Designing a helical minibinder for human SPO16

The chemical problem at this site on human Protein SPO16 homolog is that it mixes two kinds of surface. Its helices expose isoleucine, methionine, leucine and tryptophan, which call for nonpolar cover. The neighboring strands and loops carry hydroxyls and charges, which need polar partners once water is displaced. Our 70-residue binder has to meet both with two helices.

Target sequence: MAESGKEKIKWTTTIIISSSLKSYEVATALENRSHKVRYSDSVENGSIIFSLSGVAFLLMDTKECLLSTEEIFLAKIEKFINIHQNSFLVLSAALHGPEEWKLMFRIQQRFLGCNLRILPVHNTVNAINLMCTIAKTTSKPYIDSICYRMITAKAYIIEQSPVWKTLQKIKLNSDSVNPN

Starting binder: GFKERTEELRQEFLDLRDQFDQLKEDYENGKIDKDEAVDRFQDILSDAYIPLAETSKFLTILFAYYYNNN

This is the structural model for those sequences.
């Protein structure tokens, strides 16, 4: 028996997901919501990027952060912020107790003045609902004014991008090491 | 090498800039409607994150190399 059909305009969008999340519950759920998912090996592990909305989410497990070297996970966040104008850190933990809040405050203090928002979540469903709500809300005015969004996107990603600006300033006389 | 990779990445950004410009022109001149413009725009935007991320990785490696050799 089919459930009662509530007809609803379905919001769908293009999402770039790090290959590190392929087959994980979060990626499967986004595909099941009919979003156009594009996997990438190039983006930071744990990244979920809503391209039209211009918001990017970095998923991190709080337990892994607490077991890791602080310098390592802070460097990962720093690189993410340097690429993405509107960055969100999704901190997952079954329970956010004193150690988890201490970690969150430490990250907030380190990135004071940066455009980084931290989203504590308890599970995958909570994370997906928050990300999709933020991305949908953010995209609405862009669809209404697509020419304006085209102008601002080009300006941010290329003309005003910190990574592009740095790339333009590099002067190299000869190749000395070939990165793998 | 580093010089060739730098030039490759620069060209990828310039190609993306040209794609944004062409899309905007096509939409403003009425060659495509809004739905198609949104579709193509999302494709170009999504493509742009590749060189952004690759450039960030490249700069990390490049600066680490110069730090270790100075």
């Amino acid at each position: 028996m089919a459930e009662s059909g509530k007809e609803k305009i379905k919001w769908t969008t293009t999402i770039i997901i790090s290959s590190s999340l392929k087959s994980y519950e979060v990626a499967t759920a986004l595909e099941n919501r009919s979003h156009k998912v594009r996997y990438s090996d190039s983006v930071e592990n744990g990244s979920i990027i809503f391209s039209l909305s211009g918001v990017a989410f970095l998923l991190m497990d709080t337990k892994e952060c607490l077991l890791s070297t602080e310098e390592i996970f802070l460097a990962k966040i720093e690189k993410f912020i340097n690429i993405h104008q509107n960055s969100f850190l999704v901190l997952s933990a079954a329970l956010h107790g004193p150690e988890e809040w201490k970690l969150m405050f430490r990250i907030q203090q380190r990135f004071l003045g940066c455009n980084l928002r931290i989203l504590p979540v308890h599970n995958t469903v909570n994370a997906i609902n928050l990300m999709c709500t933020i991305a949908k809300t953010t995209s609405k005015p862009y669809i209404d004014s697509i020419c304006y969004r085209m102008i601002t996107a080009k300006a941010y990603i290329i003309e005003q991008s910190p990574v592009w600006k740095t790339l333009q300033k590099i002067k190299l006389n000869s190749d000395s090491v070939n990165p793998n | 090498g580093f010089k060739e990779r730098t030039e490759e990445l620069r060209q990828e950004f310039l190609d993306l800039r040209d794609q944004f410009d062409q899309l905007k022109e096509d939409y403003e001149n009425g060659k495509i409607d809004k739905d198609e413009a949104v579709d193509r725009f999302q494709d170009i935007l999504s493509d742009a994150y590749i060189p952004l991320a690759e450039t960030s990785k490249f700069l990390t490696i490049l600066f680490a190399y110069y730090y270790n050799n100075n």

Every structure and binding outcome here is computed, and none is measured. Each candidate is compared with the parent sequence, the best design so far, and its changes carry forward only if it improves on that parent. Changes always refer to the binder.

After T6V, K34Y, L45A and T60I, the binder is predicted to bind as before. Tyr34 keeps the lysine's hydrogen bond to the backbone of target Ile143 and also reaches Ile146. Val6 adds target Ile170 and Ile60 meets target Lys79, while the short Ala45 withdraws from target Ser51. Gains and losses may cancel.

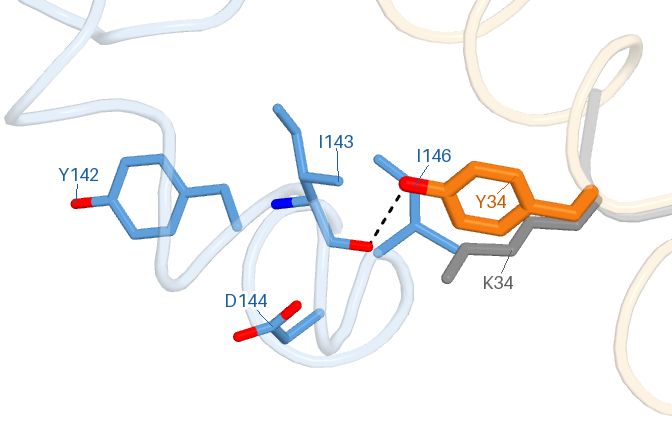
K34Y, with the old side chain gray, the new one orange, and target residues including Ile143 and Ile146 blue. Each close-up shows one of several predicted models, with close polar atoms joined by dashes; the text follows the consensus of the predictions, so the two can differ.

R17M, E28Q and A53G are predicted to render the binder far less potent. Gly53 lacks the methyl group that rests on target Ser42 and Val43, and glycine generally destabilizes helices. Met17 meets target Met150 and Ile158, and position 28 loses a glancing contact with target Cys147. The binder sits differently altogether, so blame is hard to assign.

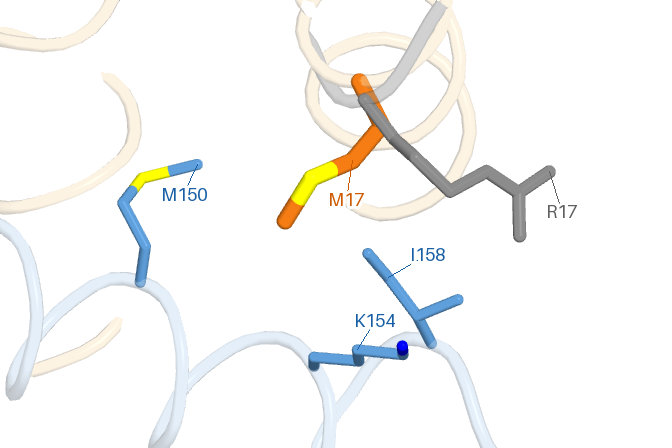
R17M beside target Met150, Lys154 and Ile158, with the old binder laid onto the new pose.

Under R10K, F41L and L45I, predicted affinity moves upward. Ile45 keeps target Ser51 and adds Ala153 and Ile157. Leu41 covers less than the phenylalanine but retains target Ile146, Arg149 and Met150. Lys10 still lies along target Trp164, Leu167 and Gln168, without arginine's hydrogen bonds to the backbone. A better nonpolar fit may outweigh those losses, and all three changes enter the parent sequence.

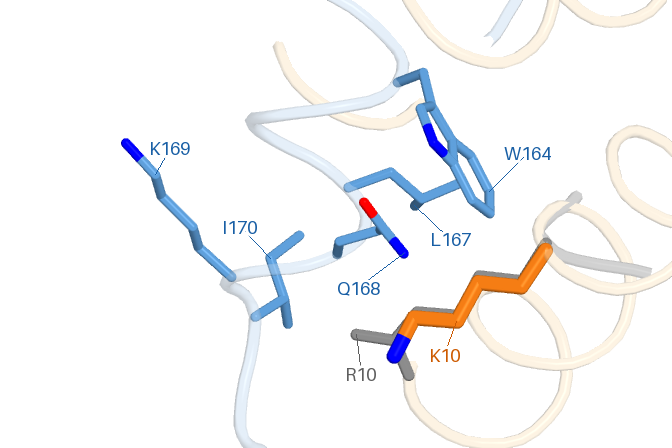
R10K beside target Trp164, Leu167, Gln168 and Ile170.

After T6Y, L9Y, F20W and S46L, the binder is expected to bind more loosely. Trp20 spreads farther over the target helix, Tyr6 changes partners, and Tyr9 only grazes target Leu167. Leu46, however, cannot replace the serine's hydrogen bond to target Ser51, and it puts hydrocarbon against target Arg38 and Ser40. That polar mismatch is one plausible cost.

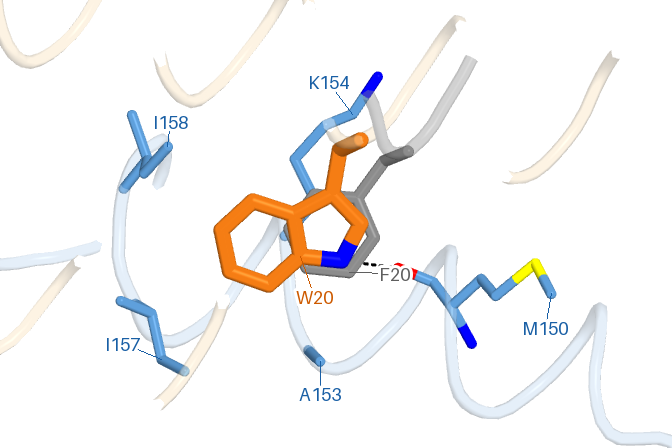
F20W among target Met150, Ala153, Lys154, Ile157 and Ile158.

G1E, K10F and F58W render the modelled binder less potent. Phe10 keeps target Trp164 but leaves Leu167, and Trp58 also leaves that leucine for target Ile170. Glu1 finds no lasting partner. Poorer cover of target Leu167 may be the cause, although binder Leu9 now touches it.

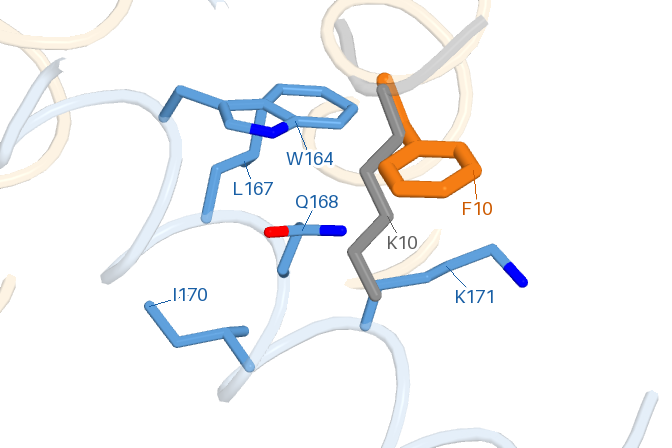
K10F near target Trp164, Leu167, Gln168 and Lys171.

Under E28W, Q42H, I45Y and S56L, predicted affinity moves sharply downward. His42 loses the glutamine's hydrogen bonds to target Thr13 and the backbone of Thr14. The bulky Tyr45 reaches target Ile83, His84 and Arg149, Leu56 moves to target Val163, and Trp28 has no steady partner. The pose shifts, so new contacts may reflect displacement more than good fit.

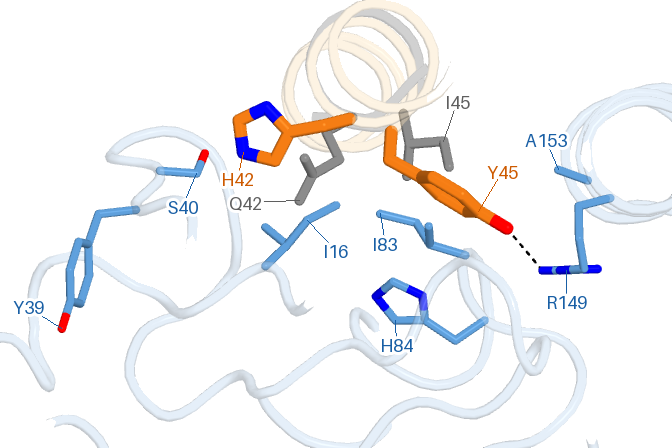
I45Y and Q42H near target Ile16, Ser40, His84 and Arg149, with the old binder laid onto the new pose.

After R17W, K24F, S46H and S56Y, the binder is predicted to bind about as well as its parent. Trp17 and Phe24 broaden their nonpolar contacts, and Tyr56 leaves target Ile83 for Lys79, Asn82 and Val163. His46 exchanges the bond to target Ser51 for bonds to Arg38 and Ser40, which leucine cannot offer. Notice that a larger footprint need not bring a gain.

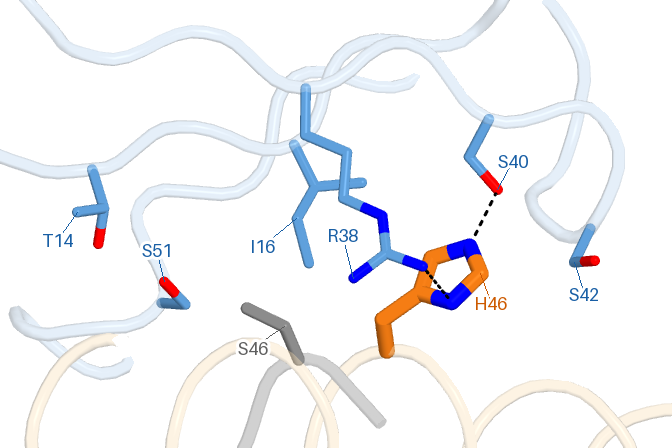
S46H among target Ile16, Arg38, Ser40 and Ser51.

L14Y, R17M and E28Q are expected to render the binder far less potent. The local contacts do not explain this: Tyr14 stays on target Trp164, Met17 adds target Ile158 and Trp164, and Gln28 rests on target Cys147. Elsewhere, binder Lys34 loses its hold on target Ile143, which may signal a disturbance at that end.

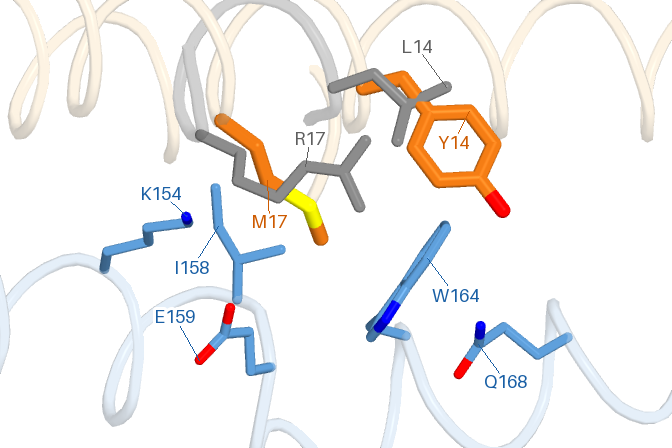
R17M and L14Y beside target Lys154, Ile158 and Trp164.

Under R17Q, R40K and Y66L, computed affinity hardly moves. Gln17 keeps target Lys154 and adds Ile158, while positions 40 and 66 have no stable target contact before or after. Little changes at the interface, and the parent sequence stands.

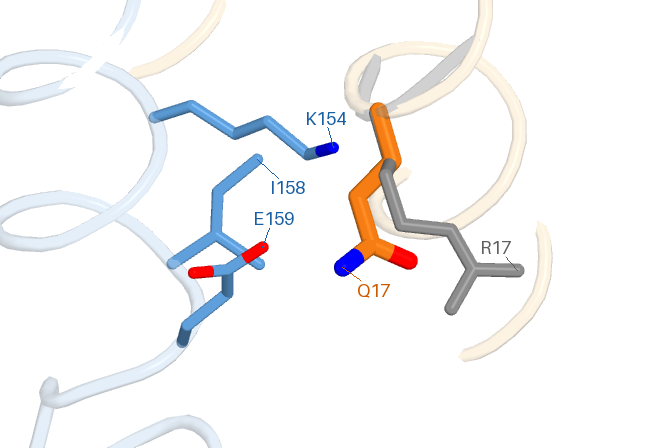
R17Q near target Lys154, Ile158 and Glu159.

After L14Y, A53G and Y66L, the binder is expected to bind much as before. Tyr14 takes over the contact with target Trp164, Leu66 finds target Val177, and Gly53 largely lets go of target Ser42 and Val43. Glycine is thus tolerable in this setting, which argues against blaming it alone for the earlier large loss.

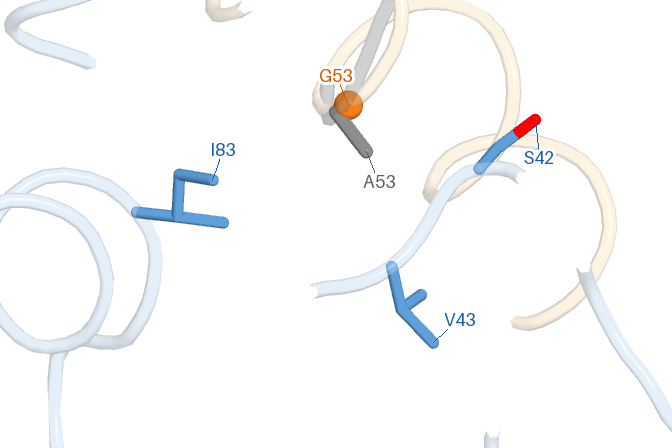
A53G beside target Ser42, Val43 and Ile83.

L16I, R17Q, V38I and L52S leave the modelled binder about equally potent. Ser52 is too short to keep the leucine's close contact with target Ile83, Ile157 and Val163. Ile16 settles onto target Ile158, while Gln17 and Ile38 keep the existing partners. Either Leu52 contributes little or its loss is offset.

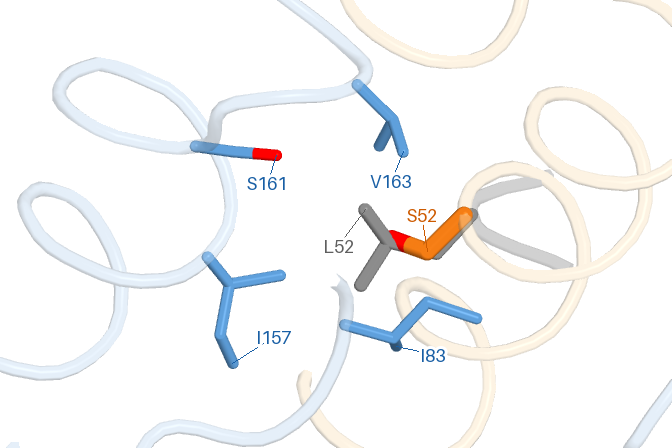
L52S among target Ile83, Ile157, Ser161 and Val163.

Under R17M, K24Y and V38I, predicted affinity moves slightly upward. Met17 extends from target Lys154 to Ile158 and Trp164, and it removes a positive charge beside that lysine. Tyr24 adds target Cys147 to Met150 and Ile151, while Ile38 stays on target Ile146. Added nonpolar cover may help, but Met17 also occurs in two much poorer candidates, so credit belongs to the set. All three changes carry forward.

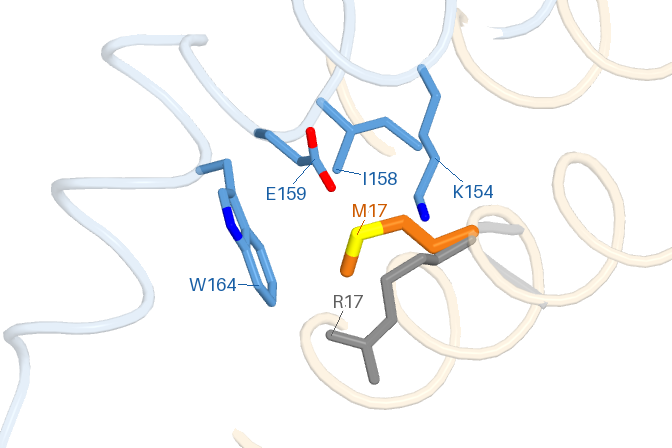
R17M beside target Lys154, Ile158, Glu159 and Trp164.

After E4A, E12Q and L16I, predicted binding is essentially as before. The backbone of Ala4 bonds to target Asp175, an interaction that needs no particular side chain. Gln12 stays off the target, and Ile16 again closes on target Ile158 without evident benefit.

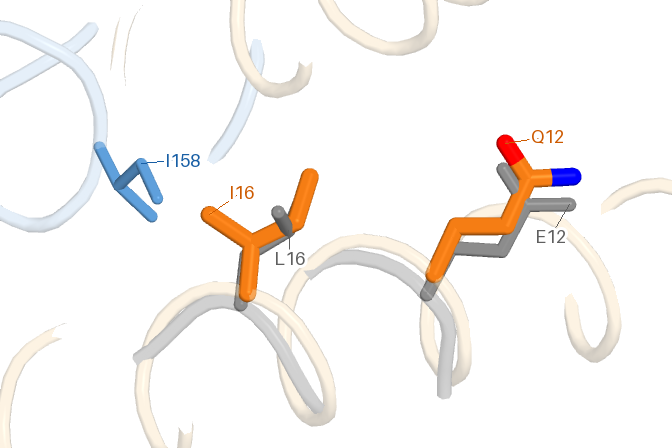
L16I and E12Q, shown with target Ile158.

L14Y, I32V, P51L and T60E are predicted to render the binder more potent. Glu60 forms a salt bridge with target Lys79, where threonine has no steady contact, and Tyr14 lies against target Trp164. Val32 and Leu51 stay clear of the target, though replacing a proline within a helix may steady the fold. These effects are not separated, and all four changes join the parent sequence.

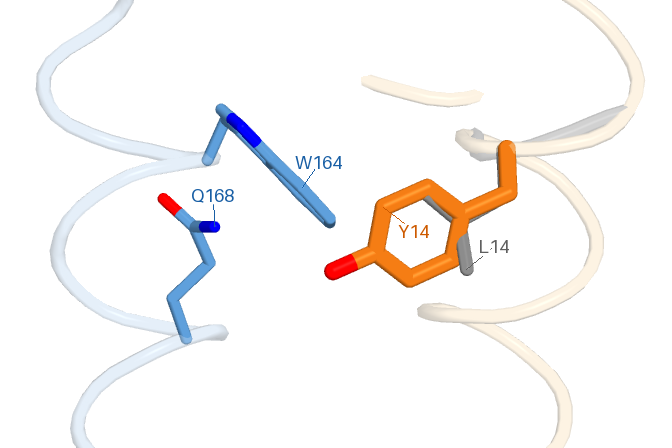
L14Y beside target Trp164 and Gln168.

Under K3M, Y24V and I45T, computed affinity stays about level. Met3 spreads along the target's tail around Leu172, whereas Val24 gives up target Cys147 and Ile151. Thr45, branched like isoleucine, keeps target Ile157 and offers a hydrogen bond to Ser51, perhaps making up for its lost contact with target Ala153.

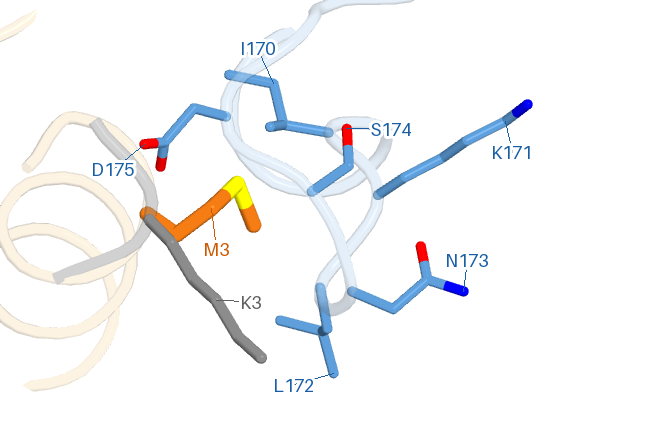
K3M along target residues Ile170 to Asp175.

After L23I, D47Y, I50D and Y65V, the binder is expected to hold about as tightly as before. Tyr47 replaces a salt bridge to target Arg38 with a hydrogen bond and packing, and Asp50 trades nonpolar contact for a bond to target Ser40. These look like even exchanges. Ile23 eases away from target Met150, and position 65 remains out of contact.

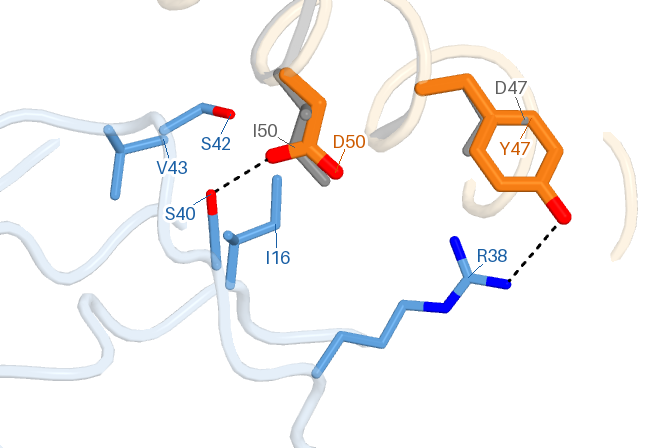
I50D and D47Y near target Ile16, Arg38 and Ser40.

I45A, Y49L and N68L leave predicted potency about equal to the parent's. Ala45 retains only target Ser51. Leu49 keeps target Ile16 and Ile157, exchanging target Ile49 and His84 for Ser51, and Leu68 has no partner. Smaller side chains appear acceptable here but offer no advantage.

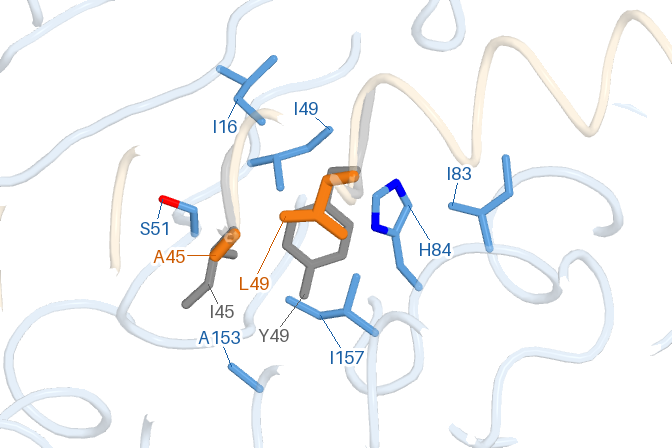
Y49L and I45A among target Ile16, Ser51, His84 and Ile157.

Under Y14L, M17Q and L52N, modelled affinity does not appreciably move. Leu14 still covers target Trp164, which Gln17 no longer reaches. Asn52 replaces some nonpolar contact with hydrogen bonds to target Ser161 and the backbone of Ile157. Neither Tyr14 nor Met17 seems indispensable, although each arrives in an improved candidate.

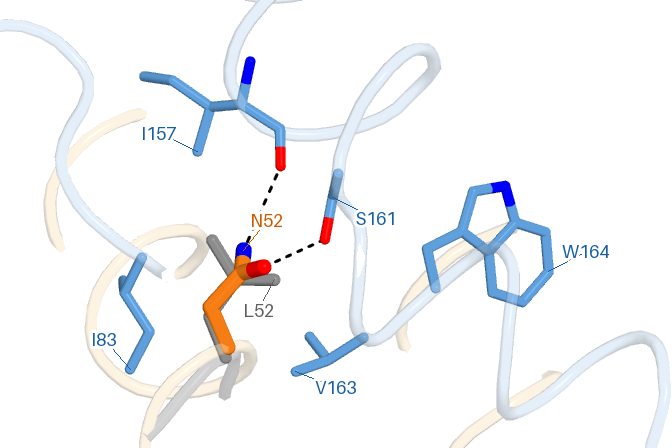
L52N beside target Ile157, Ser161 and Val163.

After Y24Q, Q42F and E60G, the binder is predicted to bind slightly more loosely. Phe42 lies broadly on the target's strands but cannot hydrogen bond to target Thr13 and Thr14. Gly60 loses the salt bridge to target Lys79, and Gln24 loses target Cys147. The ring's packing may partly repay these losses. None of the changes is kept.

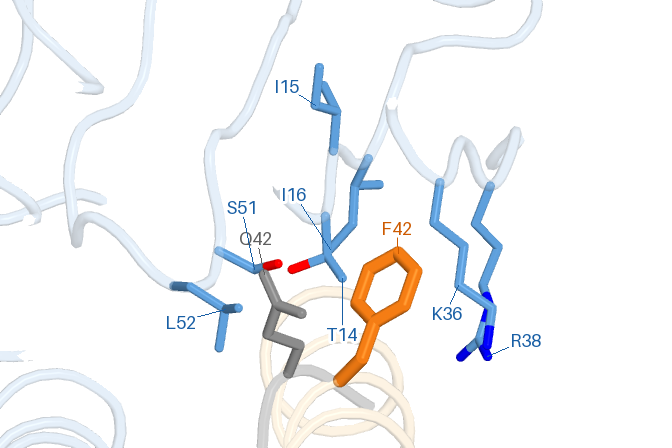
Q42F among target Thr14, Ile15, Lys36, Arg38 and Ser51.

The best design overall carries R10K, L14Y, R17M, K24Y, I32V, V38I, F41L, L45I, P51L and T60E. It is predicted to bind far better than the starting binder, and its interface is modelled with confidence.

Final binder: GFKERTEELKQEFYDLMDQFDQLYEDYENGKVDKDEAIDRLQDIISDAYILLAETSKFLEILFAYYYNNN

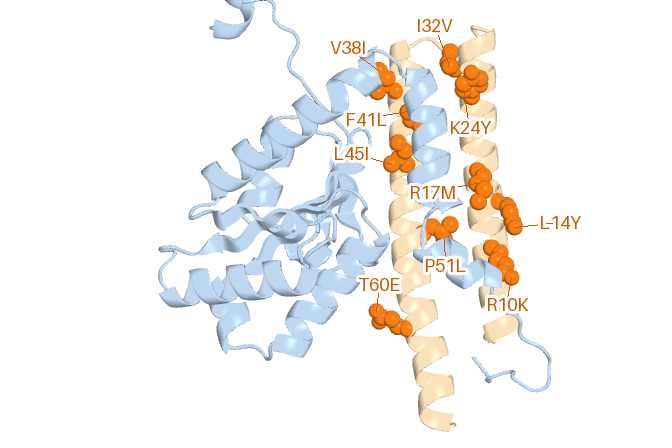
The final complex, with the target pale blue, the binder pale orange, and side chains that differ from the start as orange spheres.

What, then, does this target want? The predictions favor continuous nonpolar cover over its helices. Binder Lys10, Phe13 and a tyrosine or leucine at 14 cover the region of target Trp164 and Leu167. Binder Met17, Phe20, Tyr24, Tyr27, Ile38 and Leu41 follow the target from Ile146 to Ile158. Position 45 suits a modest side chain, with isoleucine in the best design and threonine or alanine tolerated, while position 52 accepts even polar residues.

Around that core, the predictions favor matched polar groups: binder Gln42 for target Thr13 and Thr14, a hydrogen-bonding side chain at 46, and an acid at 60 facing target Lys79, on a second helix without its proline. Binder Asp21, Asp43 and Asp47 pair with target Lys154, Lys36 and Arg38 respectively, though tyrosine also serves at 47.

The predictions discourage adding bulk at the expense of hydrogen bonds at 42 or 46, or of cover over target Leu167. They also advise caution with binder Glu28, which is replaced in all three candidates with large losses, although its marginal contact does not explain why. Because changes always come in groups, each of these preferences remains an inference.